The starting design is a 119-residue nanobody modelled against a Vibrio target annotated as a protein of avirulence locus. All the structures and binding changes described here are computational predictions, not experimental observations.

Target sequence: MKTWKNALSEGNLQQAITLIIEDIKASPKDAGLRSSFIELLCIDGDFERADDQLIQSIKLFPEYLSGASQLRHMVKAAQARKDFTGGAATAQFIEFDQQANELVVDLNLAIKNEEFDHGYELAQSLENMREQKPFLQGTREFEDVRDIDDRLSGYIELFSTAGNYFLVPIKNIKHLDIKQASSMLEHIWRPVEFDIEGLGEGEGHMPLTYIDSITDAQKLGRETDWRQLGESELFVGLGQKCWLVGDKALPIFELNTLSESKALA

Starting nanobody: DVQLVESGGGLVQAGGSLRLSCAASGFTISDRLLYWGRQAPGKGREWVSGIIGGRGNTYYADSVKGRFTISRDNAKNTLYLQMNNLKPEDTALYYCARPKGTNRYLDYWGQGTQVTVSS

Computed backbone of the complex, before any changes:
């Protein structure tokens, strides 16, 4: 008999969700099962249902109020990310390099509206104004880093502890520590500590999968795929994020720290 | 110097197979983004297939999924494209490429190898 954990280990997110629902029906007061179900819903991108389940969990297990409230903020940030991608809202930006921020917003809208030739022109403009900046990964220096996905370019996505979705230029990062995951969900919403010019020192979560991920394996961050948009040279990612780090391509799960380098500044 | 040299193209009947090779020099192909693209006469460049990072995750354009297989041999520093069940619309100049550092729109690429599929 297959368990939801076995289904998940095989990359079958939808089957894992189906199986855990049956387990909850058999043991409806099991807080661990409900917590795991909420995490699976977040990985699947079903944020309305995840938040509904969080509200119910608070009623059933009032002692979990603090942890459930923290997760509700992350769900709120993740919903804001989805709304930005869908053209229904804007992301939060630091007040730095407003011209680049406007290009990122315009590019997102062009892609949403399937205006891919215009989107390609915007992506080229964004890349032309992006300045190279050296970074350290551990003790090793690289001349520059960026996300391979043209929508993100030299930006990271960040979920704040207050439930806001930020787009932050990588060049503003003084230090970023991508911490170990301690749960299923934290594998793709990775806890981070940072020092970012324009935002200060803080903590938050980084989504490590691309927003438009489709398959179960992509949503779990176990695969990466790419789409060329229309006949343009725009490329967007699916699944686990991947960066150009100097002359190498590095899956985001392999990135631990990033620090600015004084050598070229 | 970074160089990419494609070979293995030619004329083939529809339904046939070809195996393209891309010999790389001046860098090691492991843990890189490497890809095959193609360009038919009078058309823009189309990406075909890529391989990413040390674990070698692969991706394919929808038009070639299930027919083409990308692979690499790190010991020979060579990228391959196995093309099966070829169609006339696969006719193109095929080239291998990698990014030039972190600039998304500057690549190293080879001169390409011609694949022509007759009906």
């Amino acid at each position: 008999m297959k368990t939801w954990k076995n289904a998940l280990s095989e990359g079958n997110l939808q089957q894992a969700i189906t199986l855990i629902i049956e387990d909850i029906k058999a043991s409806p007061k099991d807080a661990g099962l409900r917590s795991s179900f909420i995490e699976l819903l977040c990985i699947d991108g079903d944020f309305e249902r995840a938040d509904d389940q969080l509200i119910q969990s608070i009623k059933l297990f009032p002692e979990y109020l603090s942890g459930a409230s923290q997760l509700r903020h992350m769900v709120k940030a993740a919903q804001a990310r989805k709304d930005f991608t869908g053209g229904a809202a804007t992301a939060q930006f630091i007040e730095f390099d407003q011209q680049a921020n406007e290009l990122v917003v315009d590019l997102n809208l062009a892609i949403k509206n399937e205006e891919f030739d215009h989107g390609y022109e915007l992506a080229q403009s964004l890349e032309n104004m992006r300045e190279q900046k050296p970074f350290l990964q551990g003790t090793r220096e690289f001349e520059d880093v960026r996300d391979i996905d043209d929508r993100l370019s030299g930006y990271i996505e960040l979920f704040s502890t207050a439930g806001n979705y930020f787009l932050v230029p990588i060049k503003n990062i003084k230090h970023l520590d991508i911490k170990q995951a301690s749960s299923m969900l934290e594998h793709i919403w990775r806890p981070v500590e940072f020092d970012i010019e324009g935002l200060g020192e803080g903590e938050g979560h980084m989504p490590l999968t691309y927003i438009d991920s489709i398959t179960d394996a992509q949503k779990l961050g176990r695969e990466t795929d790419w789409r060329q948009l229309g006949e343009s040279e725009l490329f967007v990612g699916l699944g686990q994020k991947c960066w150009l780090v100097g002359d190498k391509a590095l899956p985001i799960f392999e990135l631990n720290t990033l620090s600015e380098s004084k050598a070229l500044a | 110097d970074v160089q990419l040299v494609e070979s293995g193209g030619g004329l083939v009947q529809a339904g046939g197979s070809l195996r393209l090779s891309c010999a790389a020099s001046g860098f090691t192909i492991s843990d890189r983004l490497l890809y095959w693209g193609r360009q038919a006469p009078g058309k823009g460049r189309e990406w075909v297939s890529g391989i990413i990072g040390g674990r070698g995750n692969t991706y394919y354009a929808d038009s070639v999924k299930g027919r083409f297989t990308i692979s690499r041999d790190n010991a020979k520093n060579t990228l391959y494209l196995q093309m099966n069940n070829l169609k006339p619309e696969d006719t193109a100049l095929y080239y291998c490429a990698r990014p030039k550092g972190t600039n998304r729109y500057l690549d190293y690429w080879g001169q390409g190898t011609q694949v022509t599929v007759s009906s």

Residues are numbered sequentially along each chain, not by an antibody scheme. The nanobody's third binding loop, CDR3, lays Tyr105 against a target helix and pairs Arg104 with the target's Asp150. In CDR1, Asp31 and Arg32 form salt bridges with the target's Lys248 and Asp247, respectively. CDR2 and the framework residue Trp47 gather around the target's Trp226. Each round alters the best design so far, called the template, and is compared with it.

Q: What does Asp31Ser in CDR1 do?

A: It is predicted to weaken binding, so the template stays. Serine still touches the target's Lys248 and keeps the backbone hydrogen bond to Ala249, but it cannot form the salt bridge. The missing negative charge is the likely cost.

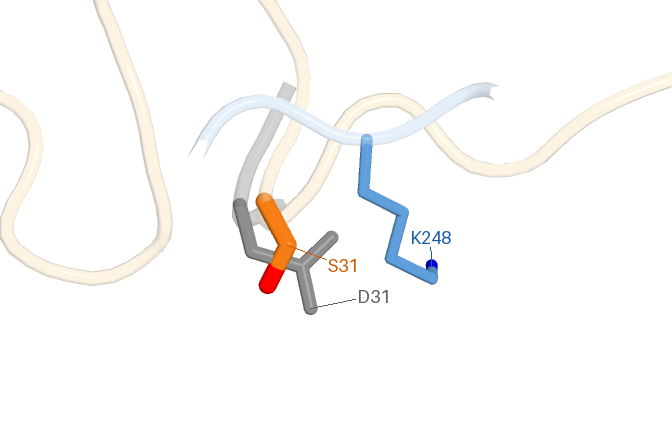
Asp31Ser beside the target's Lys248, with the old side chain in gray, the new one in orange and the target in blue. Throughout, dashed lines are the polar contacts of just the one model drawn; only those that persist from model to model count as bonds in the text.

Q: How about a larger side chain there, with Asp31Tyr?

A: Predicted binding weakens again, and aspartate stays. Tyrosine keeps the same contacts as serine and likewise gives up the salt bridge, while the binder's Trp47 slips off the target's Trp226. Bulk seems to be no substitute for charge.

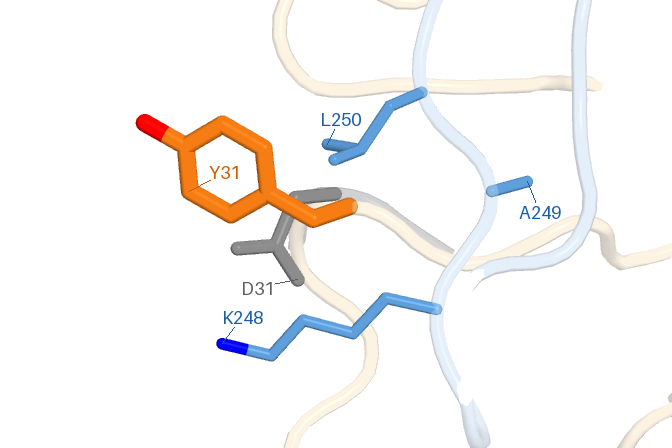
Asp31Tyr with the target's Lys248, Ala249 and Leu250.

Q: What happens with Thr102Val in CDR3?

A: The mutation weakens binding in the model and is dropped. Valine has nearly threonine's shape and still rests against the target's Asp144, Leu244 and Gly246. However, it has a methyl in place of the hydroxyl that hydrogen-bonds to Asp144, which probably explains the difference.

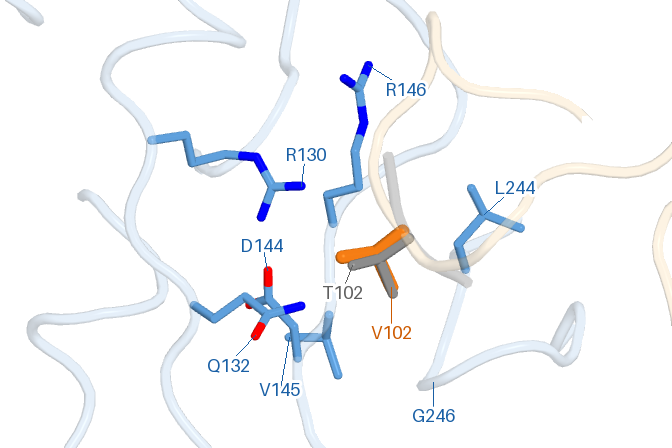
Thr102Val among target residues including Arg130, Asp144, Leu244 and Gly246.

Q: And removing a different CDR3 hydroxyl, with Tyr105Phe?

A: This is predicted to strengthen binding, and the variant becomes the template. The ring still lies against the target's Tyr120, Ala123, Gln124 and Glu127, though the hydrogen bond to Asp150 disappears. A hydroxyl must shed water to enter an interface, and here its bond may not repay that cost.

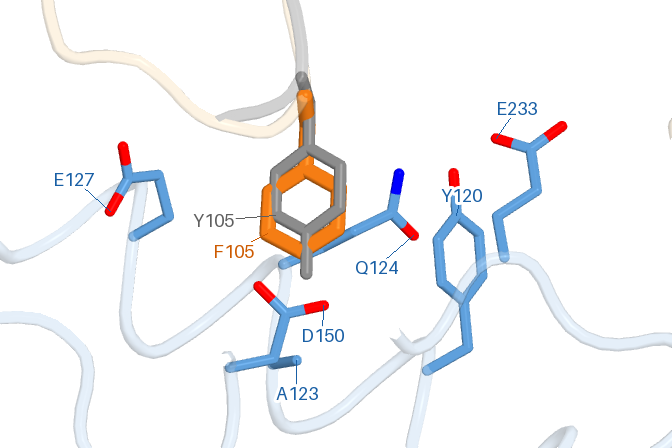
Tyr105Phe with the target's Tyr120, Ala123, Gln124, Glu127 and Asp150.

Q: What comes of pairing Gly101Asn with Thr102Asn in CDR3?

A: Together they are predicted to weaken binding greatly, and neither is kept. In the template, Gly101 only grazes the target, while Thr102 hydrogen-bonds to the target's Arg130 and Asp144. The variant cannot be placed reliably, so there are no new contacts to interpret, and neither mutation can be blamed alone.

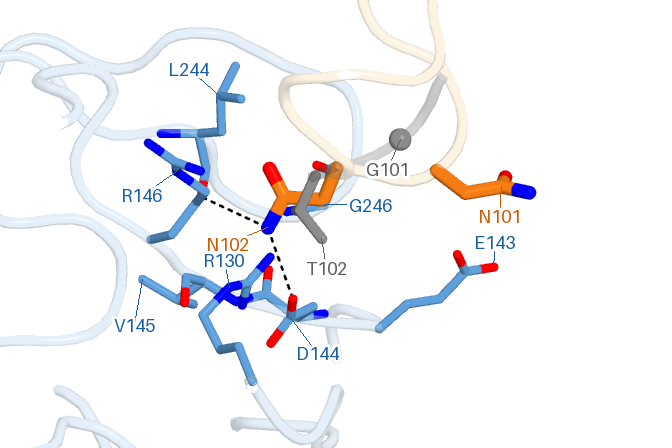
Gly101Asn and Thr102Asn near target residues including Arg130, Asp144 and Gly246.

Q: How does Phe105Pro fare?

A: Computed binding weakens sharply, so Phe105 stays. The model finds no dependable arrangement for this complex. Proline removes the aromatic ring that lies along the target helix and also constrains the loop's backbone, and either effect could be responsible.

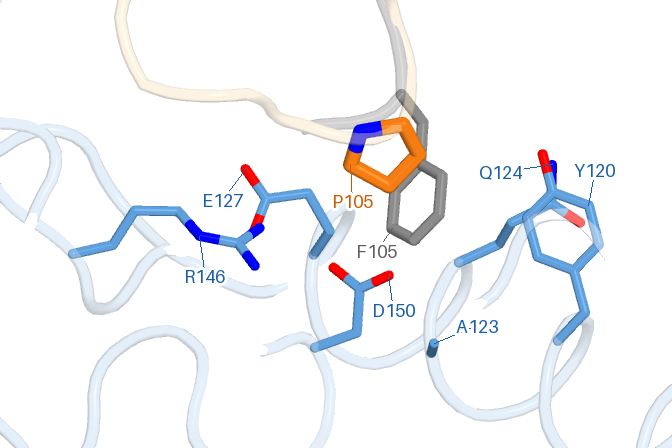
Phe105Pro with the target's Tyr120, Ala123, Gln124 and Glu127.

Q: What does Asp31Ser do now that the template carries Phe105?

A: It again weakens predicted binding and is set aside. Serine holds the backbone bond to the target's Ala249 but loses touch with Lys248. Asp31 shows no salt bridge in this template, although a looser attraction to the lysine may still count.

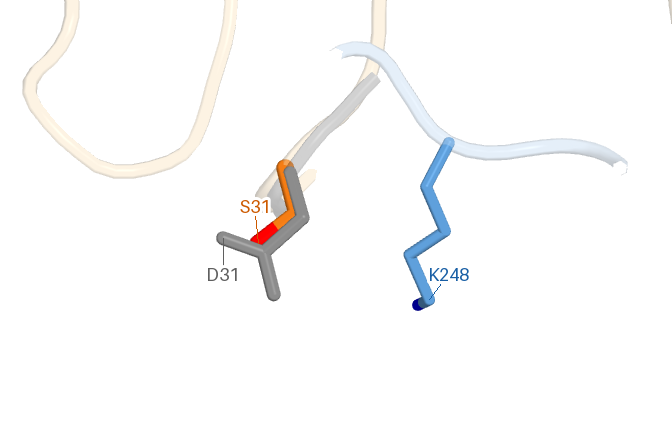
Asp31Ser on the Phe105 template, next to the target's Lys248.

Q: What about a branched hydrophobic residue in CDR3, with Phe105Ile?

A: Binding is expected to weaken, and the template is unchanged. Isoleucine reaches the target's Gln124 and Glu127 but no longer Tyr120 or Ala123. The binder's neighbouring Arg104 also loses its hydrogen bond to the backbone of the target's Glu233. This helix appears to favor the reach and flat face of a ring.

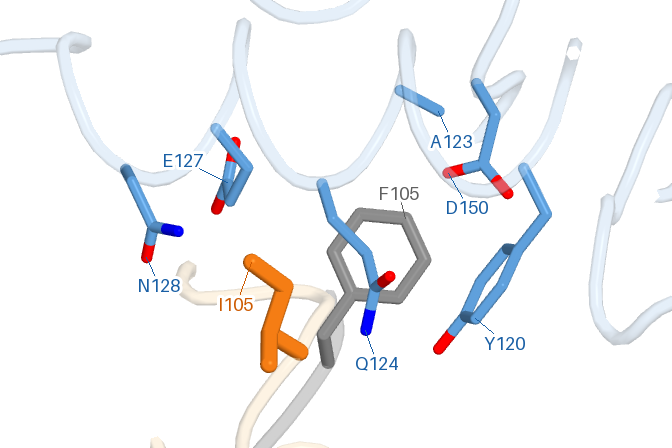
Phe105Ile beside target residues including Tyr120, Ala123, Gln124 and Glu127.

Q: What is the effect of Leu33Asn in CDR1?

A: The prediction is much weaker binding, so leucine is retained. Leu33 sits against the target's Ile148, a hydrophobic pairing that a polar amide would probably serve poorly. The variant's position on the target is too uncertain to confirm that explanation.

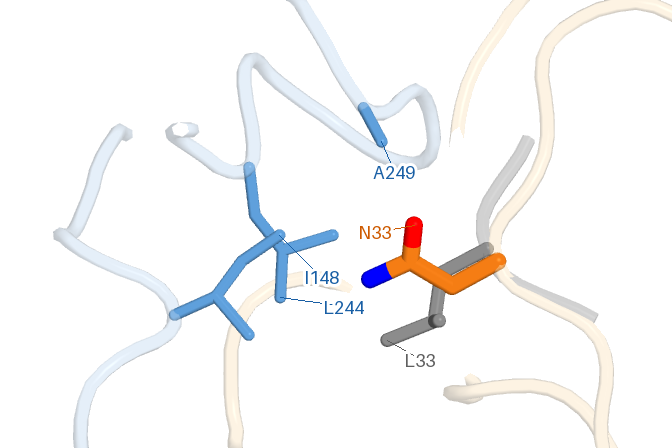
Leu33Asn with the target's Ile148, Leu244 and Ala249.

Q: What if CDR1 trades one positive residue for another, with Arg32Lys?

A: The swap is predicted to strengthen binding and is carried forward. Arginine makes a salt bridge with the target's Asp247 and hydrogen-bonds to its backbone, whereas lysine in this model simply rests against that residue. The contacts do not explain the gain.

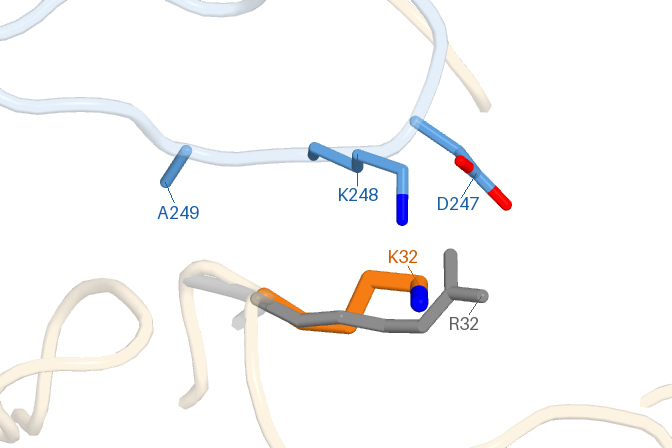
Arg32Lys with the target's Asp247, Lys248 and Ala249.

Q: And the same swap in CDR3, Arg104Lys?

A: Here modelled binding weakens greatly, and arginine stays. Lysine preserves the salt bridge to the target's Asp150 and picks up contacts with Ile148 and Leu244, but the hydrogen bonds to Glu127 and the Glu233 backbone are gone. Arginine's broad guanidinium group may link partners that lysine's amine cannot span.

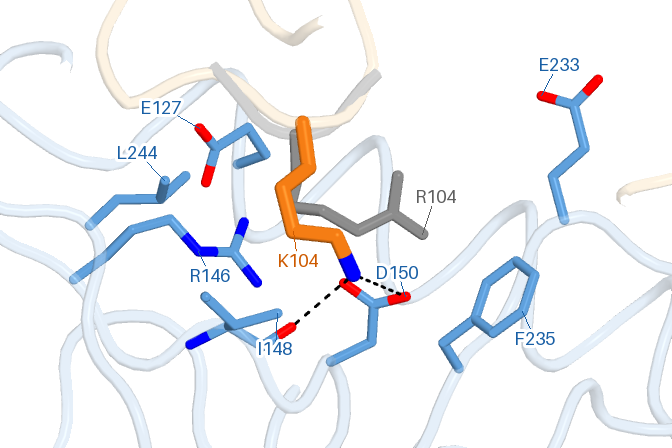
Arg104Lys among the target's Glu127, Ile148, Asp150, Glu233 and Leu244.

Q: What follows from combining Gly54Ser in CDR2 with Gly101Ile in CDR3?

A: The pair strengthens predicted binding, and both enter the template. Each glycine hardly meets the target. Ser54 makes no lasting contact either, but Ile101 settles against the target's Glu143, Asp144 and Gly246, and its backbone hydrogen-bonds to Arg130. Meanwhile, the binder's Thr102 gives up its bonds to Arg130 and Asp144. The added packing is a plausible contributor, but neither mutation is tested alone.

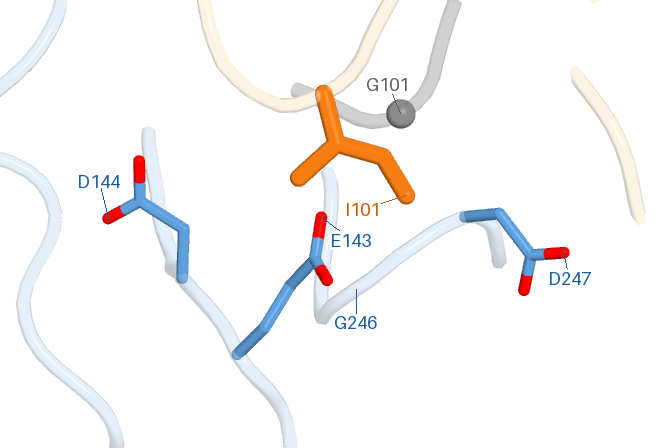
Gly101Ile with the target's Glu143, Asp144, Gly246 and Asp247.

Q: How does Arg104Lys behave on this updated template?

A: It is predicted to weaken binding, less severely than before, and is left out. This time the backbone bond to the target's Glu127 survives along with the Asp150 salt bridge. The bond to the Glu233 backbone is lost in both rounds, suggesting that it is part of arginine's advantage.

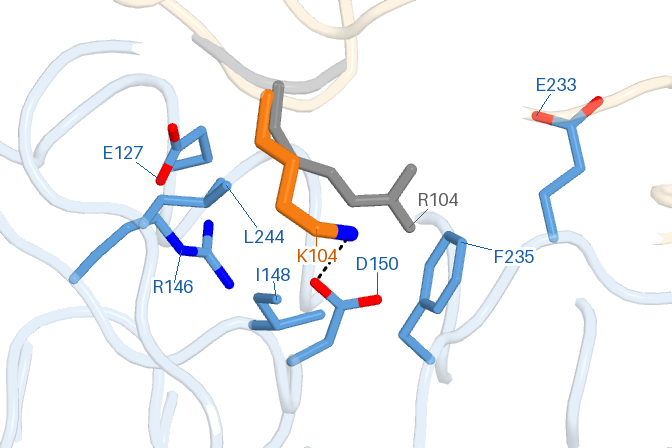
Arg104Lys on the Ile101 template, with the target's Glu127, Arg146, Asp150 and Glu233.

Q: What does Asn57Trp do in CDR2?

A: Binding strengthens in the model, making this the new template. Asparagine only brushes the target's Thr224, while tryptophan spreads across Thr224, Gln240, Cys242, Pro251 and Phe253. Covering this partly hydrophobic patch seems to outweigh losses elsewhere, including a salt bridge from the binder's Asp31 to the target's Lys248.

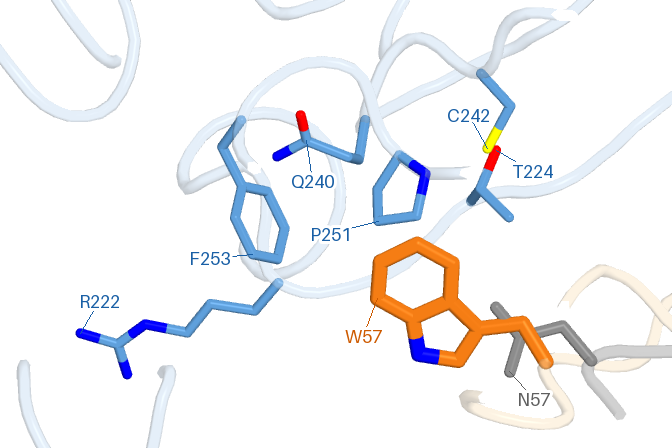
Asn57Trp with the target's Thr224, Gln240, Cys242, Pro251 and Phe253.

Q: With Trp57 in place, what does Asp31Ser do?

A: Once more it is predicted to weaken binding, and Asp31 remains. Both residues touch the target's Lys248 and bond to the Ala249 backbone, so the local contacts offer no explanation. Longer-range charge attraction may matter, as may the contact that the binder's Trp57 loses with the target's Phe253.

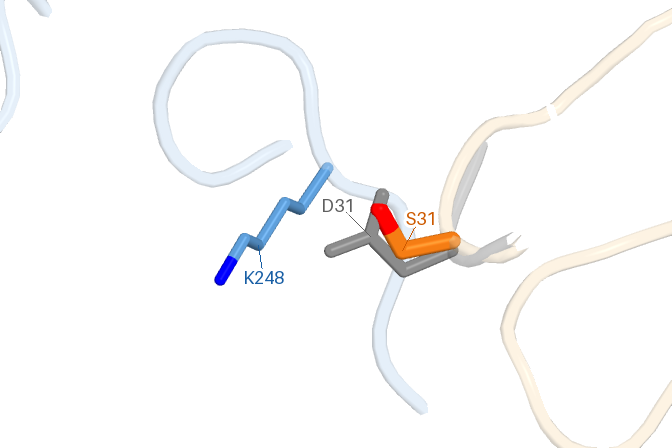
Asp31Ser on the Trp57 template, beside the target's Lys248.

The best design in the series carries Arg32Lys, Gly54Ser, Asn57Trp, Gly101Ile and Tyr105Phe. It is predicted to bind far more strongly than the starting nanobody, and its interface is modelled with confidence.

Final nanobody: DVQLVESGGGLVQAGGSLRLSCAASGFTISDKLLYWGRQAPGKGREWVSGIIGSRGWTYYADSVKGRFTISRDNAKNTLYLQMNNLKPEDTALYYCARPKITNRFLDYWGQGTQVTVSS

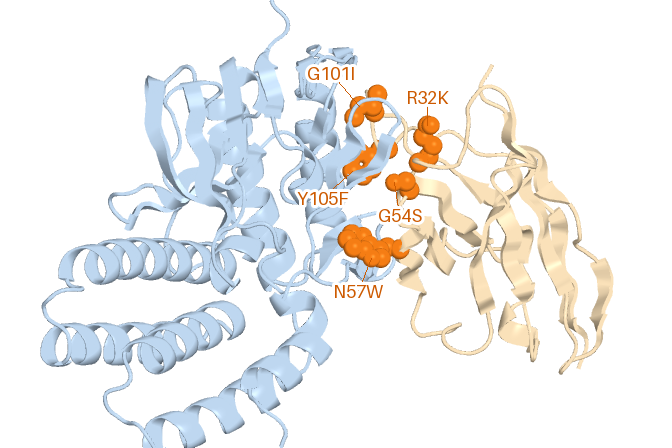
The whole final complex, with the target in pale blue, the binder in pale orange and the side chains that differ from the start as orange spheres.

Against this target, the predictions favor aromatic side chains at two binder positions: phenylalanine at 105, along the target helix from Tyr120 to Glu127, and tryptophan at 57, over the target's Pro251 and Phe253. Position 104 does better with arginine, which links the target's Asp150 and Glu233. Isoleucine at 101 adds packing near the target's Asp144, though its benefit is seen only together with serine at 54.

In CDR1, the predictions favor a negative charge at 31 near the target's Lys248, a hydrophobic leucine at 33 against Ile148, and lysine at 32, which does form a salt bridge with the target's Asp247 in the final model.

On the binder, they argue against serine or tyrosine at 31, asparagine at 33, lysine at 104, and proline or isoleucine at 105. Threonine at 102 is preferred to valine, and asparagines at 101 and 102 together are best avoided.